The target is the HigA-family addiction module antidote protein from Aeromonas, possibly a single domain of it: MHNPPHPGELLGKKIGLKIAEAARRLGVSRVSLSRVVNCRASLTSELAYRLELAGCGMASSWLAMQNDYDLAVIRKGPQPAVKALHNEEEIK

The starting nanobody, numbered sequentially along its chain: EVQLVESGGGLVQAGGSLRLSCAASGSTLDIYFMGWYRQAPGKQRVVVASILRSGTALYSNSVKGRFTISRDNAKNTVYLQMNSLKPEDTAVYYCWLINYRGDEYWGQGTQVTVSS

Here is the predicted structure of the unmutated complex.
Amino acid sequence: MHNPPHPGELLGKKIGLKIAEAARRLGVSRVSLSRVVNCRASLTSELAYRLELAGCGMASSWLAMQNDYDLAVIRKGPQPAVKALHNEEEIK
Amino acid sequence: EVQLVESGGGLVQAGGSLRLSCAASGSTLDIYFMGWYRQAPGKQRVVVASILRSGTALYSNSVKGRFTISRDNAKNTVYLQMNSLKPEDTAVYYCWLINYRGDEYWGQGTQVTVSS
């Protein structure tokens, strides 16, 4: 597979605790964390920073993964006819 | 199946430099992230640096400006150039990767010891 993984796939493997306990330590709701771990919600900048404070990776790494995933999803979907914002001579 | 082999560790004086290498081999080398973690005695394993397939490098604050991560995608190899080494950098350094399925793989580790 060449699609970037959703960061929840890695987070679920790295937590090592029950979701309820991990959520308590991170200061987020159990439901919110569960949705990220189950790849049903984006890993936000707030959660990324909480993970860094908790010693779980770097916030920048988590956010880079989320960005790659989001862009991969968008690129595979349909797009309308998109016109350049500038004429070719202006873009040069 | 996926094997990570680190090299380049050793003993070095404070202020010195070392270059770590880690080569990935195996049947499936669809590698997304590569990087380095380190673990000092009695401490938790923490991230040092990571690098995406695109070459985008990300660093922990404790090593930013002193360490440089790079990768050679054709050789599935990641490097860590460590400059201005401090005794606090003493640790076992682990090579790490994640593939496009989210699976993690770890090397066996290489010891870096920085003496004053």

All structures and binding effects here are computational predictions, with no experimental measurement behind them.

## Serine at 58

Problem: What does L58S, in the nanobody's CDR2, do to the starting design?

Solution: It is predicted to be harmless, and the starting design remains the reference. Leucine lies against the target's helical S60 and S61. Serine gives up the S61 contact but hydrogen bonds to S60, so a polar bond may make up for the lost packing.

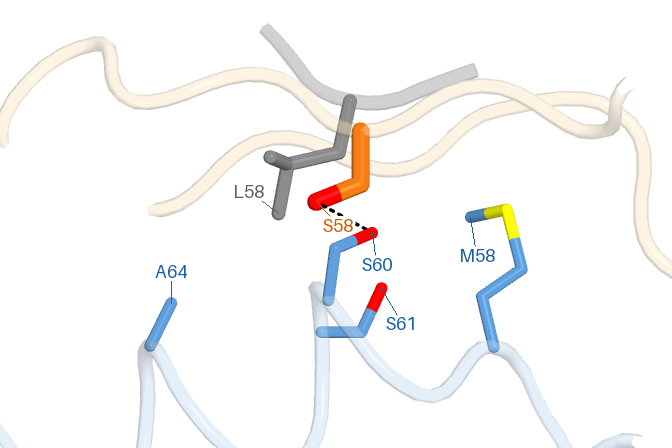
L58S near target M58, S60, S61 and A64, with the old side chain in gray, the new one in orange and target residues in blue. Only one of the repeated predictions is pictured each time, with dashes for its possible hydrogen bonds; a bond that most other predictions lack is treated as absent in the text.

## Arginine at 33

Problem: How does the CDR1 mutation F33R fare?

Solution: The prediction is that it is harmful, so we keep phenylalanine. Its ring rests on target M65, a natural nonpolar partner. The mutant cannot be placed reliably on the target, perhaps because a charge is a poor match for methionine.

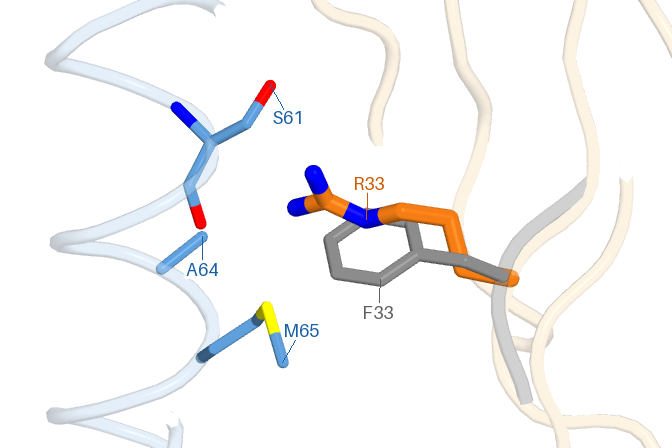
F33R overlaid on the reference's pose, near target S61, A64 and M65.

## Serine at 28

Problem: What happens when T28S removes a methyl group from CDR1?

Solution: This mutation is predicted to be helpful, and the mutant becomes the reference. Neither threonine nor serine touches the target consistently here, so the contacts do not explain the gain.

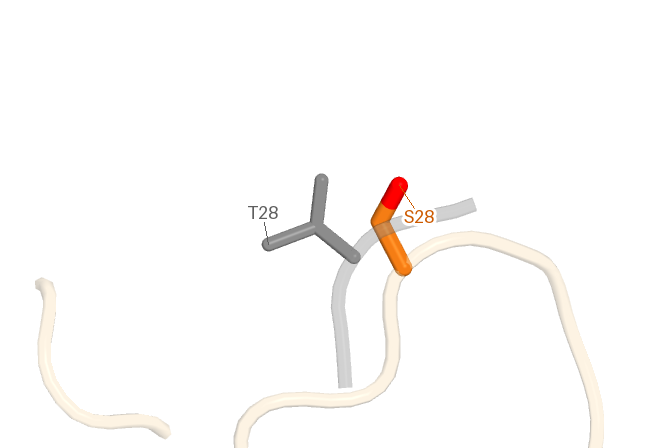
T28S, with no target residue close enough to be drawn.

## Tyrosine at 50, methionine at 52

Problem: What is the effect of S50Y+L52M in CDR2?

Solution: The pair is predicted to be very harmful and is dropped. In the reference, S50 hydrogen bonds to target S61 and L52 sits against target A64. The mutant has no dependable binding mode. Tyrosine may be too large for a spot where serine already reaches the helix, but its effect cannot be separated from methionine's.

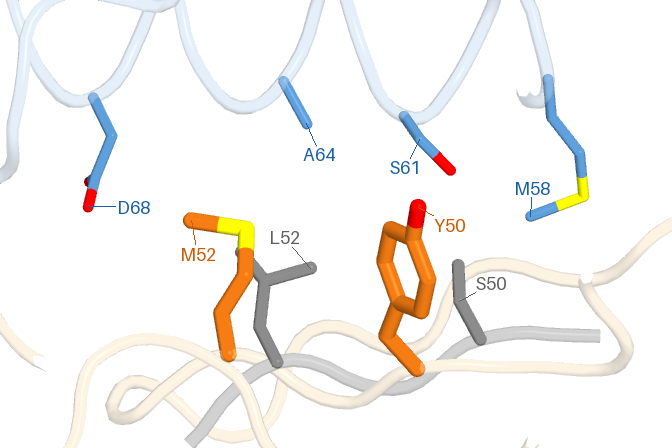
S50Y+L52M near target M58, S61, A64 and D68.

## Tryptophan at 100

Problem: How does swapping one aromatic residue for another, Y100W, play out in CDR3?

Solution: Y100W is expected to be harmful, so tyrosine stays. It lies against H2 and P4 in the target's N-terminal loop, and histidine and proline are both good partners for an aromatic ring. With tryptophan the placement becomes uncertain, which suggests that ring size or shape matters too.

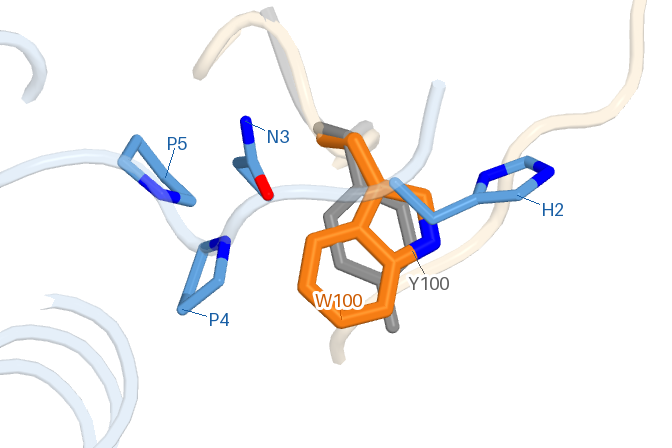
Y100W near target H2, N3, P4 and P5.

## Phenylalanine at 32, lysine at 53

Problem: What comes of Y32F+R53K, a conservative mutation in each of CDR1 and CDR2?

Solution: Together they are predicted to be very harmful, and the reference is unchanged. Y32 nestles against target P5, M65 and D68 and hydrogen bonds to D68, while R53 has no lasting contact. The mutant yields no trustworthy complex. Losing the tyrosine hydroxyl is a plausible cause, though this pair does not isolate it.

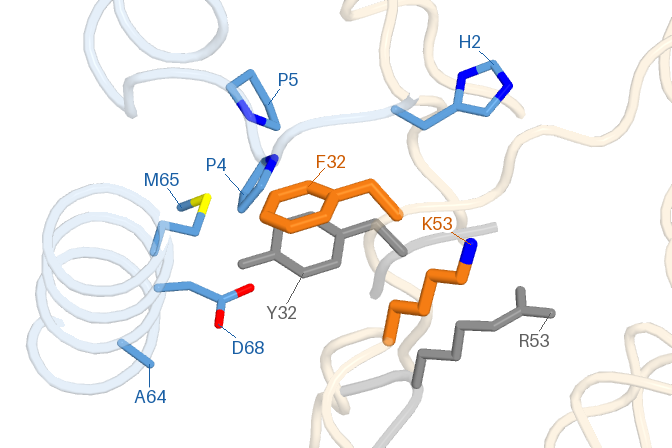
Y32F+R53K near target H2, P4, P5, A64, M65 and D68.

## Leucine at 32, glutamine at 52

Problem: What about Y32L+L52Q, again spanning CDR1 and CDR2?

Solution: The prediction is very harmful, and neither mutation is kept. Leucine lacks the ring and hydroxyl that Y32 presents to target P5, M65 and D68. Glutamine puts a polar group where L52 meets the methyl of target A64. Either change, or both, could explain why the mutant finds no convincing fit.

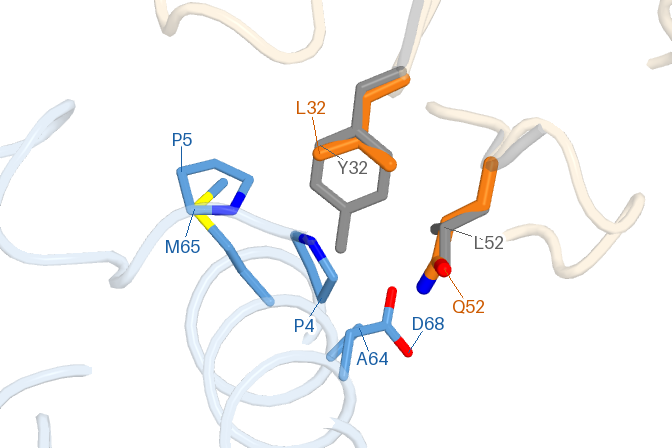
Y32L+L52Q overlaid on the reference's pose, near target P4, P5, A64, M65 and D68.

## Glutamate at 33, lysine at 52

Problem: How does the design respond to F33E+L52K, which adds opposite charges to CDR1 and CDR2?

Solution: This mutant is set aside, as the mutations are predicted to be very harmful. In the current reference, F33 touches target S61 and M65, and L52 covers target A64. The mutant's position on the target is unresolved. Burying charges against this uncharged patch is probably costly, although we cannot divide the blame.

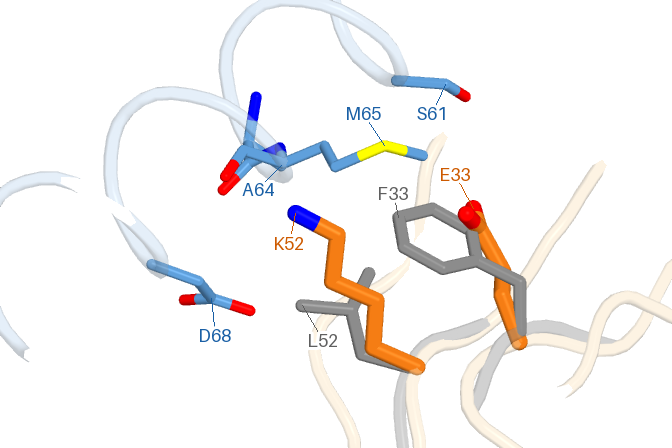
F33E+L52K overlaid on the reference's pose, near target S61, A64, M65 and D68.

## Arginine at 58

Problem: What does L58R do in CDR2?

Solution: It is predicted to be very harmful, so leucine is retained. Leucine's contacts with target S60 and S61 give way to a complex too uncertain to interpret. Since serine is tolerated here, polarity alone is unlikely to be the trouble, and arginine's length or charge is the better suspect.

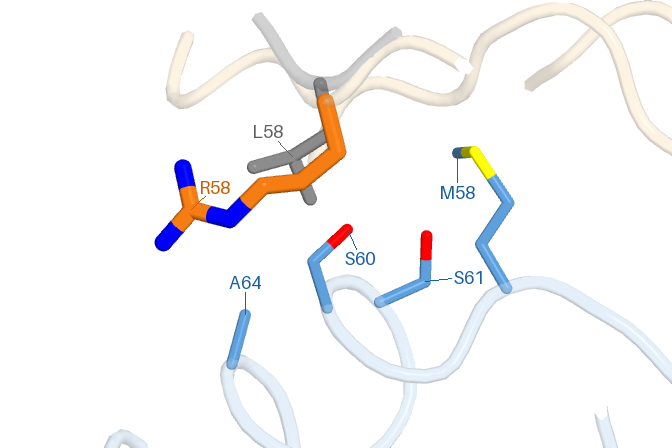
L58R near target M58, S60, S61 and A64.

## Isoleucine at 102

Problem: What follows when G102I puts a side chain on this CDR3 position?

Solution: G102I is predicted to be helpful and joins T28S in the reference. Glycine only grazes target L10 and K13. Isoleucine packs against target P5, E9, L10 and K13, and the backbone at 102 hydrogen bonds to K13.

The nanobody's D103 loses its salt bridge to K13, but the trade appears worthwhile. Even charged residues such as glutamate and lysine have hydrocarbon stems, and these can join proline and leucine in cradling a nonpolar side chain.

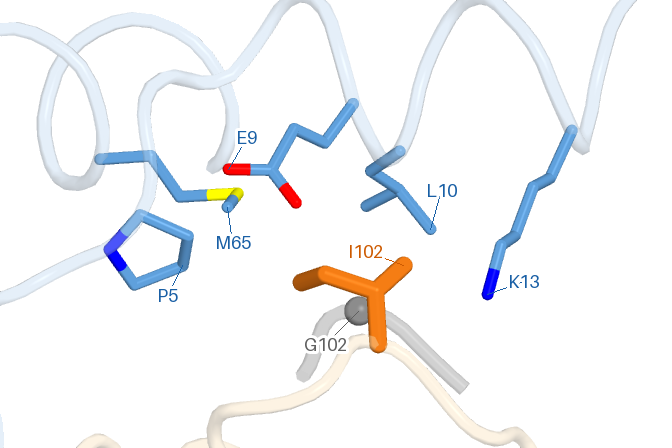
G102I near target P5, E9, L10, K13 and M65.

## Aspartate at 32

Problem: How does Y32D fare in CDR1?

Solution: A very harmful effect is predicted, and the reference stands. Tyrosine packs against target P5 and M65 and hydrogen bonds to D68, whereas the mutant has no reliable docking arrangement. Aspartate probably covers too little of the nonpolar surface, and it may also repel D68.

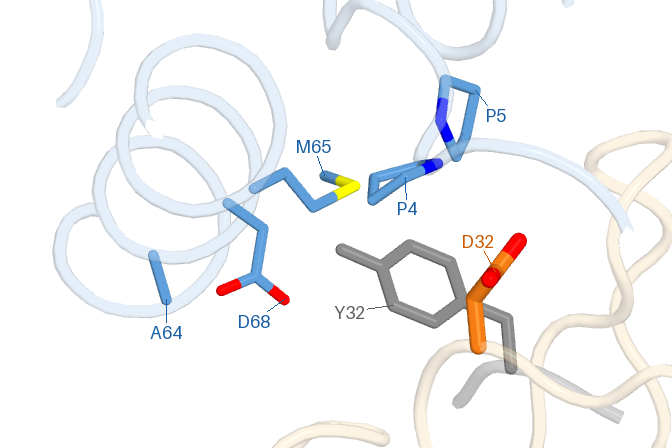
Y32D near target P4, P5, A64, M65 and D68.

## Lysine at 30

Problem: What is the result of reversing a CDR1 charge with D30K?

Solution: The reversal is predicted to be harmless, but with no clear gain it is not carried forward. D30 touches and hydrogen bonds to target H2, while lysine forms no stable contact. That bond near the end of the target's chain therefore seems dispensable.

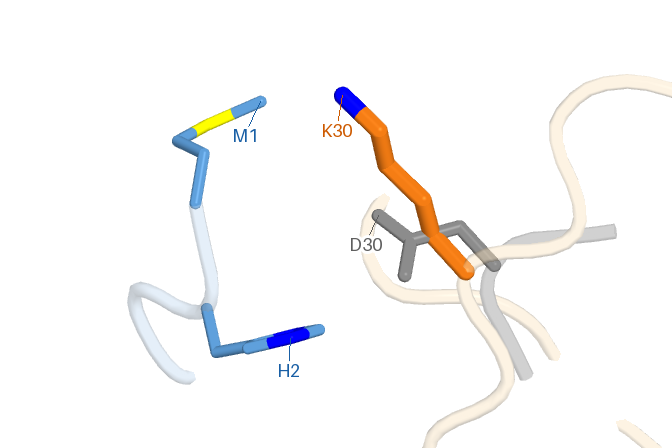
D30K near target M1 and H2.

## Isoleucine at 53

Problem: What changes when R53I replaces a CDR2 charge with a nonpolar group?

Solution: Very little: the mutation is expected to be harmless, and the reference keeps arginine. Neither residue engages the target steadily. This tolerance hints that Y32F is the costly half of Y32F+R53K, though lysine at 53 is never tested alone.

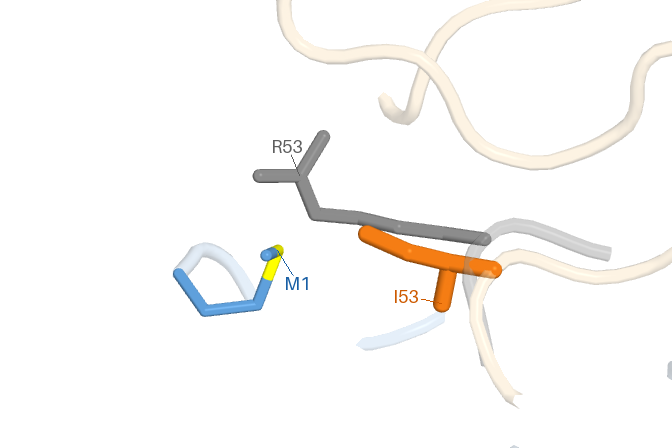
R53I near target M1.

## Proline at 32

Problem: How does CDR1 take Y32P?

Solution: Proline is predicted to be harmful and is not adopted. It keeps tyrosine's contact with target P5 but loses M65 and D68, including the hydrogen bond.

The rest of the interface shifts too. The nanobody's L52 picks up target D68, and R101 gains a backbone hydrogen bond to target K13. Meanwhile, V47 loses target G57 and Y100 loses target P4. The new contacts apparently do not make up for the old ones.

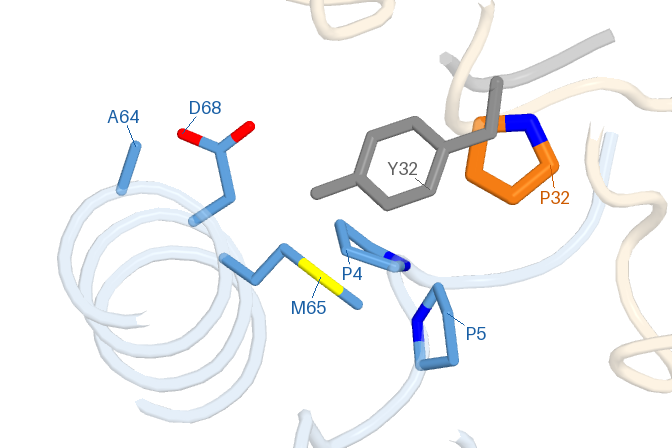
Y32P near target P4, P5, A64, M65 and D68.

## Arginine at 32

Problem: What does a positive charge in CDR1, from Y32R, do?

Solution: It is predicted to be very harmful, and Y32 stays. Arginine could in principle pair with target D68, yet no credible complex emerges. Taken with the other mutants at 32, this suggests that the site favors tyrosine's combination of a ring for target P5 and M65 and a hydroxyl for D68.

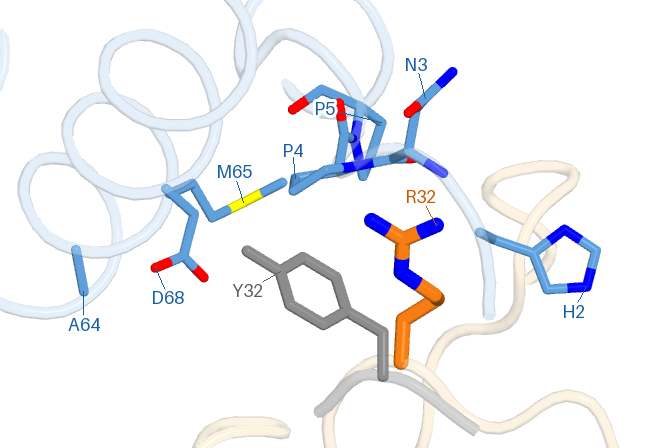
Y32R overlaid on the reference's pose, near target H2, N3, P4, P5, A64, M65 and D68.

## Leucine at 33, serine at 58

Problem: What is the effect of F33L+L58S, across CDR1 and CDR2?

Solution: The combination is predicted to be helpful and becomes the reference. Where F33 packs against target S61 and M65, leucine only brushes M65. The nanobody's S58 keeps leucine's contacts with target S60 and S61, adds target M58, and hydrogen bonds to both S60 and the backbone of S61. Y32 also gains a contact with target P4.

The smaller residue at 33 may let serine settle closer to the helix. However, L58S alone is neutral on the starting design and F33L is never tested alone, so the credit goes to the pair.

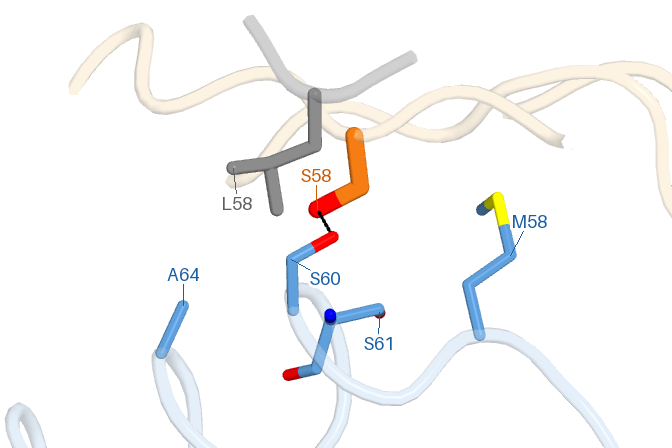
L58S near target M58, S60, S61 and A64.

## What the target wants

The best design overall carries T28S+F33L+L58S+G102I: EVQLVESGGGLVQAGGSLRLSCAASGSSLDIYLMGWYRQAPGKQRVVVASILRSGTASYSNSVKGRFTISRDNAKNTVYLQMNSLKPEDTAVYYCWLINYRIDEYWGQGTQVTVSS

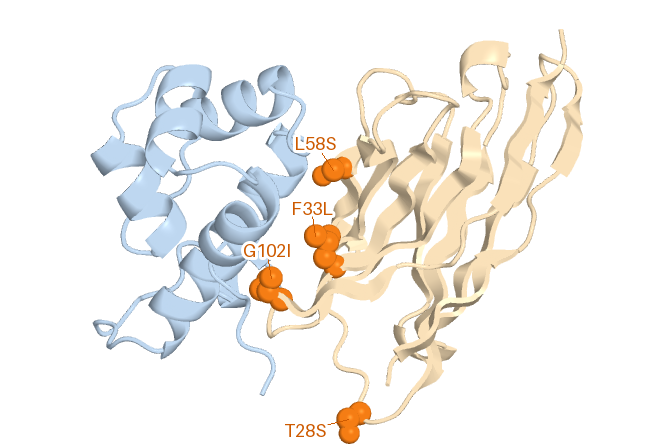
The whole final complex, with the target in pale blue, the nanobody in pale orange and the side chains that differ from the start as orange spheres.

Its predicted binding is far better than that of the starting design, although confidence in the modelled interface is only moderate.

The predictions favor tyrosine at nanobody position 32, bridging the target's P4 and P5 to M65 and D68, and tyrosine again at 100, against target H2, N3 and P4. At 102 they favor a nonpolar side chain, isoleucine, on the patch formed by target P5, E9, L10 and K13. Nearby, the nanobody's I98 covers target L10 and E104 forms a salt bridge with target K14, while framework V47 rests on target G57 and M58. These three are never mutated, so their importance is untested.

Along the target helix bearing S60, S61, A64 and M65, compact, uncharged residues are favored: serines at nanobody positions 50 and 58 for hydrogen bonds, and leucines at 33 and 52. The support for S50 and L52 comes only from double mutants. Serine at 28 is also preferred, for reasons the contacts do not reveal, while 30 and 53 appear more permissive.

The predictions argue against replacing Y32, enlarging Y100 to tryptophan, or bringing bulky charged side chains such as arginine to positions 33 and 58.